Student: The binder covers an exposed strand edge and nearby loops on a peptidase S24-like protein from Bacilli.

Here is the target sequence: MELSKYVGSKIRELRESRGMDQDTLASKLKTTRVTISRYETGARKANQDVLFQLADIFKVSINYFFPTPQNLIPVTKTIKIPLLGTIACGDPILAEENIESYVDEPTEDLPSGKLFYLKAKGNSMKPTIPNGSKVLIRLQSDVEDSEIAAVLMTEDNEATLKRIKRVNGTMFLMPENPDFDPIIADKNNPARILGKAIRYTSDL

And here is the starting minibinder: GDAELQRRLRRTAESVFRLLIPGWVVTLLIENPKGEQIRLPVKSAQEMFESALQAARKGNKVKVFINDARLIN

Backbone model:
């Protein structure tokens, strides 16, 4: 079922359960009965403001209006995911001395496996991943071509983010920013894949 | 002011979708002043812009999550 139709059916369900007609709800929302009808059928999408107002009017949690899918639920529980800073120990990479802080992350829609954050430093992944973005990494020893990986440059224990490209068996660490040069991962630039970038976030 | 907010959010939304990695999805995390949070998937720059703008006008905090949908077990 389309989300807007599901949400609309829950609005109608609440209104009818309280013996309220559409004109009364329209008055409480300072809108028209036609608009209420369109919300209830899904012909008009109830935005987040309307849903918060409805939650207040009906004295229900905002959760009432959403199905319980893994990616469409209110945040109710968080876990702490380590954010790595200066790397003192390259193996294990999740050693306490490498952890700068923890990020509270909603448990909904997290992938399985060991997870950690890196903070993007500098402009080499710009514009795809801006400087300062927190990037969620799933710990794994390899990634597919064209994926963005967290890579440890093992001579100086520097964790960096690069897109992986392999040409004739040679692994290139590709910046997203064309002003930066690719790095060849070889004896002159020894590198190890730490994991796959699976999410990045920005405050708006 | 409001005009600057609109321009910034539109530019950001357009950039996110222009640069979106195939197979990745965009979700807004919206938090009201009471601390309640919802996740709102968006499928276009226009949808992201409209939803983020409305949330910001009401004093809500908004983050964007851009993630690989195939990795949700």
């Amino acid at each position: 079922m389309e989300l807007s139709k599901y949400v609309g059916s829950k609005i109608r369900e609440l209104r009818e359960s309280r013996g309220m007609d559409q004109d009364t709800l329209a008055s409480k929302l300072k809108t028209t009965r036609v608009t209420i009808s369109r919300y209830e059928t899904g012909a008009r999408k109830a935005n987040q403001d309307v849903l918060f107002q409805l939650a207040d009017i009906f004295k229900v949690s905002i959760n009432y209006f959403f199905p319980t899918p893994q990616n469409l639920i209110p945040v109710t529980k968080t876990i702490k995911i380590p954010l790595l800073g200066t790397i003192a120990c390259g193996d294990p990479i999740l050693a306490e001395e490498n952890i700068e802080s923890y990020v509270d992350e909603p448990t909904e829609d997290l992938p399985s496996g060991k997870l950690f954050y890196l903070k993007a430093k500098g402009n080499s992944m710009k514009p795809t991943i801006p400087n300062g973005s927190k990037v969620l990494i799933r710990l794994q020893s390899d990634v597919e071509d064209s994926e963005i990986a967290a890579v440890l440059m093992t001579e100086d224990n520097e964790a960096t983010l690069k897109r992986i490209k392999r040409v004739n068996g040679t692994m290139f660490l590709m910046p997203e920013n064309p002003d930066f040069d690719p790095i060849i991962a070889d004896k002159n630039n020894p590198a190890r894949i730490l994991g796959k970038a699976i999410r990045y976030t920005s405050d708006l | 002011g409001d005009a600057e907010l609109q321009r910034r959010l539109r530019r950001t939304a357009e950039s996110v979708f222009r640069l979106l990695i195939p197979g990745w999805v965009v979700t807004l995390l919206i938090e009201n002043p009471k601390g309640e949070q919802i996740r709102l998937p968006v499928k276009s720059a226009q949808e992201m812009f409209e939803s983020a703008l409305q949330a910001a006008r009401k004093g809500n905090k908004v983050k964007v999550f851009i993630n690989d949908a195939r990795l949700i077990n």

How do they fit together?

Tutor: The binder's third strand pairs, backbone to backbone, with the target's C-terminal stretch from I198 to L204, while its second strand meets target V75. The structures and binding effects we discuss are all computed, with none measured.

Student: What happens with I72->H, in the binder's tail?

Tutor: Predicted binding is about the same, so the start remains the working design. Isoleucine rests against target D109, but the histidine cannot be placed reliably enough to say what it touches.

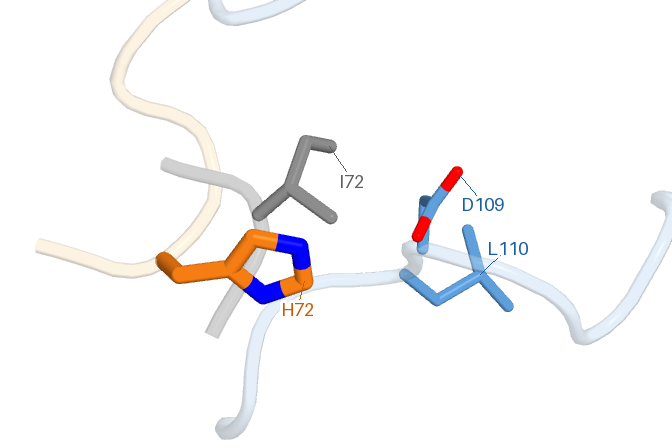
I72->H near target D109 and L110, with the old side chain gray, the new one orange and target residues blue. Dashes in these pictures mark polar contacts in a single prediction; the text follows the consensus of the predictions, so the two can differ.

Student: And L19->N, in the first helix?

Tutor: This mutant is a better predicted binder and becomes the working design. Both side chains touch target P127, and binder I21 now reaches the neighbouring T128. Asparagine may let this region settle against the target loop, though it shows no new hydrogen bond to the target.

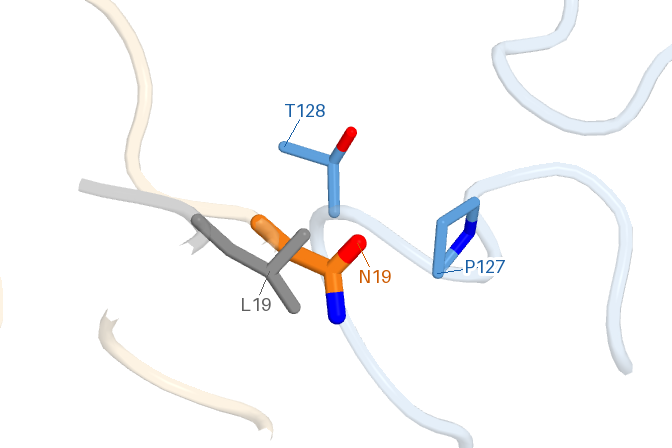
L19->N beside target P127 and T128.

Student: What about W24->F/R39->M, in the first and second strands?

Tutor: The modelled interaction hardly changes, and neither mutation is kept. Tryptophan touches target A197, I198 and Y200, whereas the smaller phenylalanine retains only Y200, which binder I21 also meets. Methionine keeps the backbone hydrogen bond to target I73 and the V75 contact, and gains P106, but loses packing with I73 and E108 and the salt bridge to D109. The effects could both be small, or could cancel.

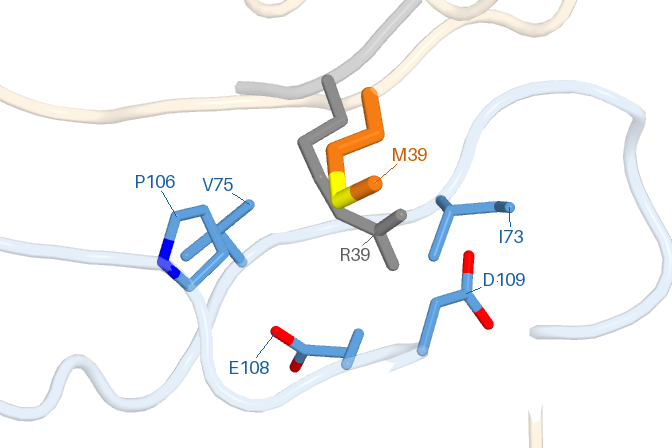
R39->M among target I73, V75, P106, E108 and D109.

Student: How does N19->E fare?

Tutor: It is predicted to weaken binding, so N19 stays. Glutamate still lies against target P127, leaving the contacts unable to explain the result. Perhaps a charge is costly there without a partner to offset its loss of water.

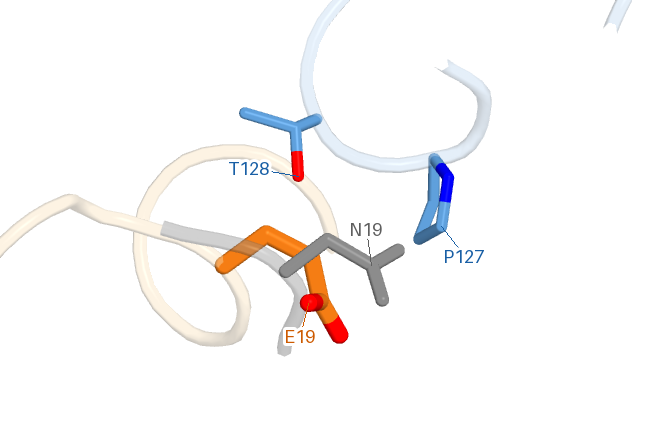
N19->E next to target P127 and T128.

Student: What does R39->L do?

Tutor: The modelled interaction gets stronger, and L39 joins the working design. Leucine gives up the salt bridge to target D109 and the E108 contact, while keeping the backbone bond to I73 and packing against I73 and V75. A compact hydrophobic side chain seems to suit those nonpolar neighbours, and a salt bridge can be worth little when water competes for both charges.

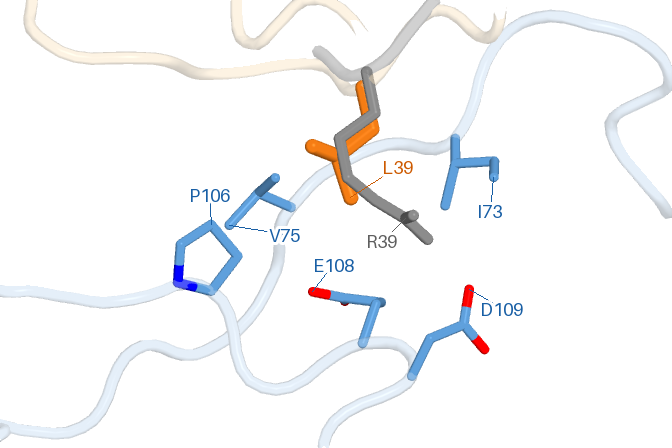
R39->L with target I73, V75, P106, E108 and D109.

Student: And L71->E, in the tail?

Tutor: That is predicted to stabilize the complex, and it is carried forward. Like leucine, glutamate lies against target K196 and I198, but it adds salt bridges to R138 and K196. Matching this basic patch with an acid is the likely benefit. Elsewhere, binder L9 gains contact with target L204.

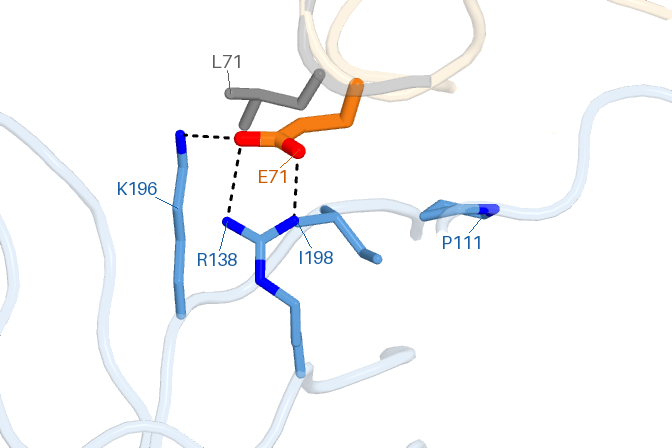
L71->E amid target P111, R138, K196 and I198.

Student: What comes of D68->E, in the third strand?

Tutor: The mutant is a poorer predicted binder, so D68 stays. Both acids form a salt bridge with target K196, but glutamate loses the backbone hydrogen bond to I198 and approaches the negative E147. Binder E71 also loses its packing against K196, although P41 gains target N71. The longer side chain apparently disturbs the strand pairing despite carrying the same charge.

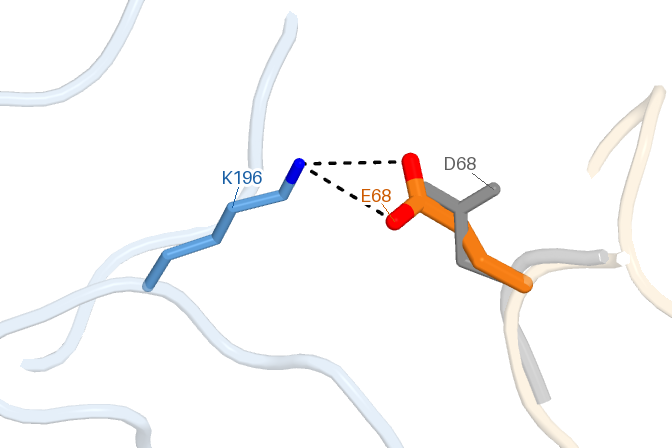
D68->E near target K196, with the old binder laid onto the new pose.

Student: How about I21->D, in the loop after the first helix?

Tutor: Predicted binding is essentially level, and I21 is retained. Aspartate trades the contact with target T128 for a salt bridge to R163, but also sits near the acidic E176, so attraction and repulsion may balance. Contacts shift farther away too, with binder L9 leaving target L204.

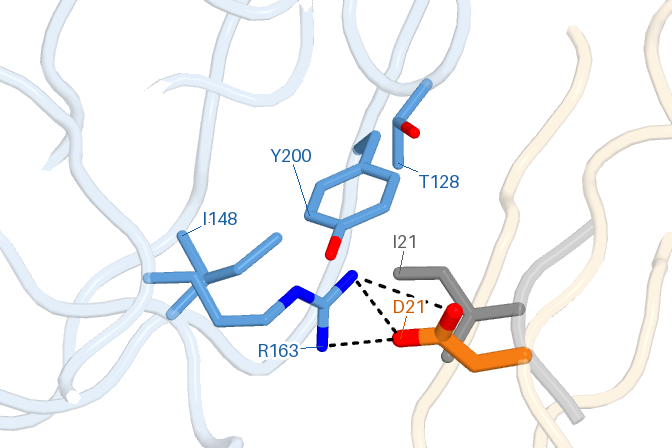
I21->D with target T128, I148, R163 and Y200.

Student: What happens with I66->F, in the third strand?

Tutor: It is predicted to destabilize the complex and is dropped. Either residue makes a backbone hydrogen bond with target Y200 and rests against it, so the local contacts offer no clear cause. Binder L9 loses target L204, which may mean the bulky ring shifts how the binder sits.

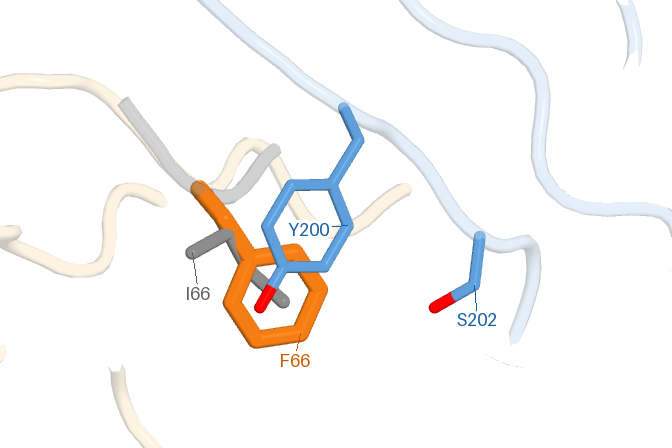
I66->F beside target Y200 and S202.

Student: And L40->Y, in the second strand?

Tutor: There is no appreciable change in predicted binding, so L40 remains. Leucine has no consistent target partner in the working design, while tyrosine reaches target L72 and binder P41 meets N71. These added contacts seem to contribute little.

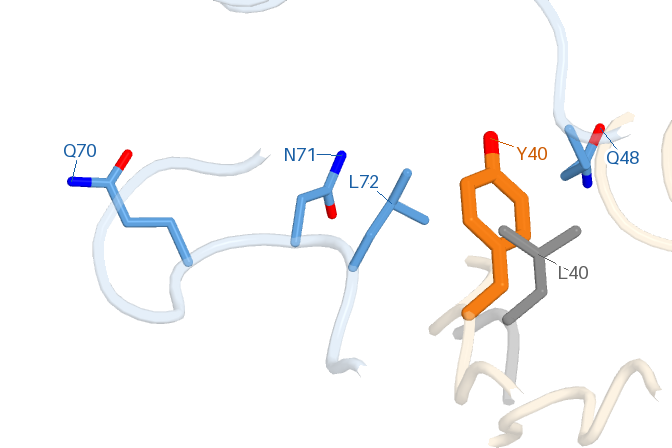
L40->Y near target Q48, Q70, N71 and L72.

Student: What about Q37->W, on the same strand?

Tutor: The modelled interaction is about as strong as before, and Q37 stays. Tryptophan preserves the backbone bond and packing with target V75, and spreads onto T78, D104, E105 and P106. Much of that surface is polar, so displacing its water may cost as much as the ring gains by covering it.

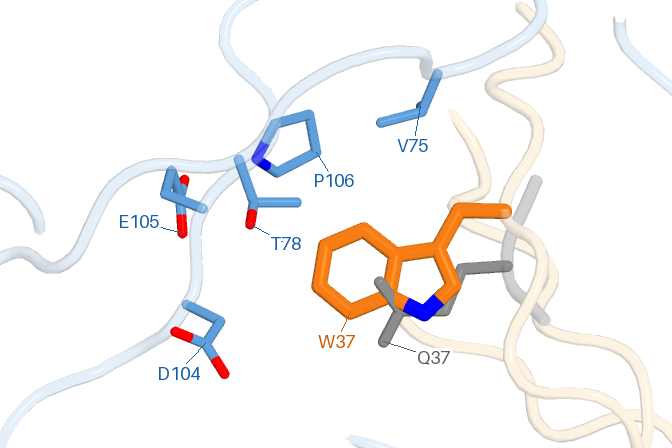
Q37->W with target V75, T78, D104, E105 and P106.

Student: How does N67->R fare, in the third strand?

Tutor: The modelled interaction gets weaker, so the working design keeps N67. Asparagine hydrogen-bonds to target R199. Arginine still touches R199 and adds a salt bridge to D109, but that hydrogen bond goes, as does the packing of binder E71 against target K196. The new bridge probably cannot repay replacing R199's polar partner with another positive charge.

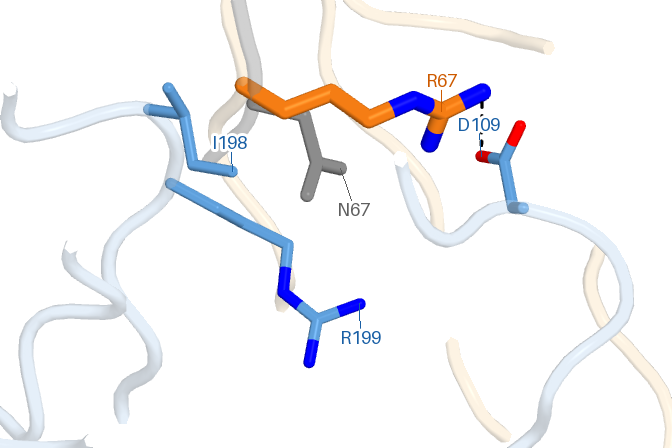
N67->R among target D109, I198 and R199.

Student: What does K63->F/D68->W do, at opposite ends of that strand?

Tutor: This mutant is a far poorer predicted binder, and neither mutation is kept. Position 63 moves its contact from target T201 to D203. Tryptophan at 68 keeps the backbone bond to target I198 but loses the K196 salt bridge, and binder L9 leaves L204. The missing bridge is a plausible cause, though the pair does not separate the two effects.

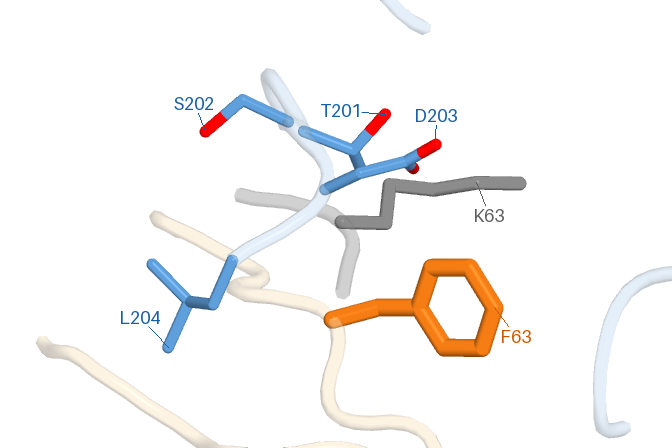
K63->F alongside target T201, S202, D203 and L204.

Student: And K63->I alone?

Tutor: Predicted binding holds steady, and K63 stays. Lysine leans on target T201, whereas isoleucine only grazes T201, S202 and D203. The lysine thus looks dispensable, which points toward D68->W in the previous mutant without clearing phenylalanine at 63.

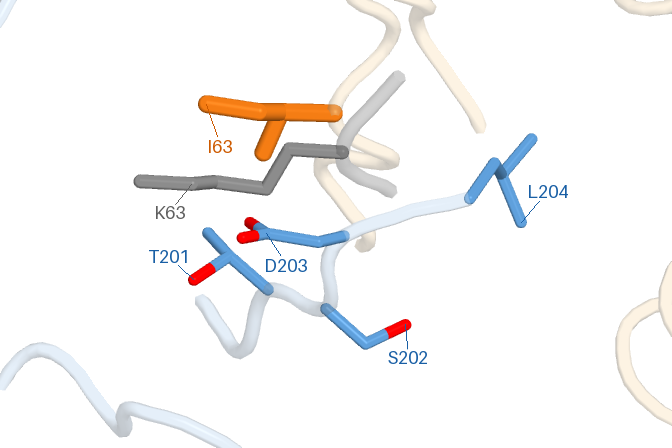
K63->I alongside target T201, S202, D203 and L204.

Student: What about R8->E/I66->L, in the first helix and third strand?

Tutor: Together they are predicted to weaken binding, so both are dropped. Binder R8 just brushes target L204, and glutamate finds no lasting contact. Leucine keeps isoleucine's backbone bond and packing with target Y200. The contacts reveal little, and either the charge reversal or the altered branching could be responsible.

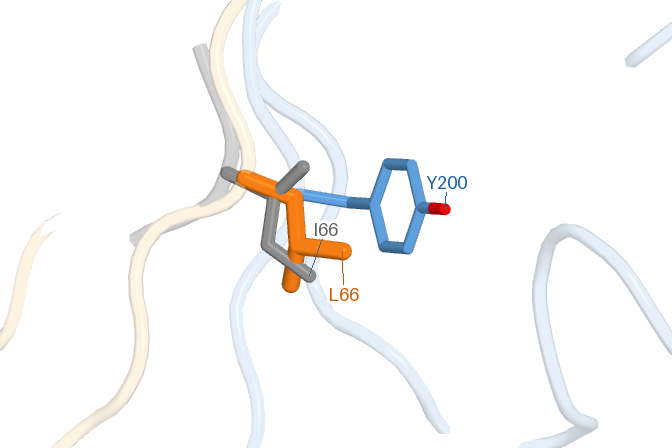
I66->L beside target Y200.

Student: What happens with I66->V/N67->T, side by side in the third strand?

Tutor: The pair is predicted to strengthen binding and enters the working design. Valine retains the backbone bond and packing with target Y200, and threonine retains the hydrogen bond and packing with R199. Binder W24 exchanges target Y200 for A197, L39 gains P106, and E71 loses packing against K196. Both new residues are small and beta-branched, which may suit the paired strand, but neither can be credited alone.

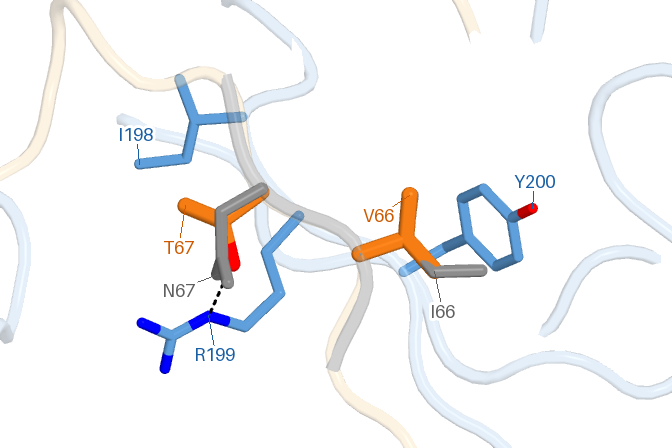
I66->V/N67->T with target I198, R199 and Y200.

Student: Which design comes out best overall?

Tutor: The one carrying L19->N/R39->L/I66->V/N67->T/L71->E. It is a far better predicted binder than the start, and its interface is modelled with confidence.

Its sequence is: GDAELQRRLRRTAESVFRNLIPGWVVTLLIENPKGEQILLPVKSAQEMFESALQAARKGNKVKVFVTDAREIN

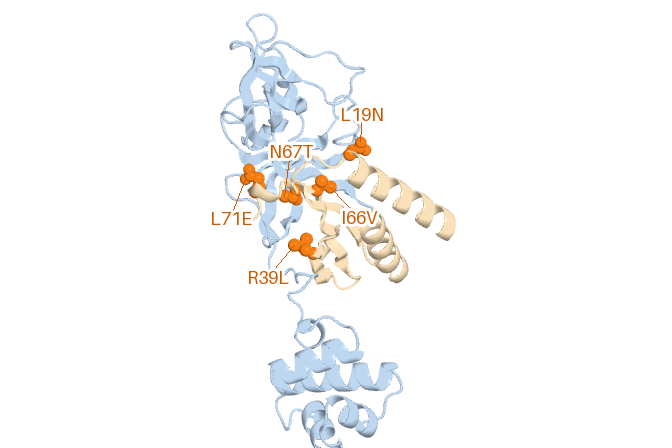
The whole final complex, with the target pale blue, the binder pale orange and side chains that differ from the start as orange spheres.

Student: So what does this target want from a binder?

Tutor: The predictions favor strand pairing as the foundation. Binder V62, V64, V66 and D68 make backbone bonds to target L204, S202, Y200 and I198, with W24 and F65 supplying aromatic packing. Binder Q37 and L39 add backbone bonds to target V75 and I73.

On that frame, they favor valine at 66 together with a small hydrogen-bonding threonine at 67, and acids facing the basic patch: aspartate at 68 for target K196, and glutamate at 71 for R138 and K196. Hydrophobic leucine suits position 39, and neutral, polar asparagine suits 19.

They argue against glutamate at 19 or 68, phenylalanine at 66 and arginine at 67, as well as R8->E/I66->L and especially K63->F/D68->W. Large aromatics at 37 and 40 add contact without improving predicted binding, and a new salt bridge should be weighed against what it replaces and which charges lie nearby.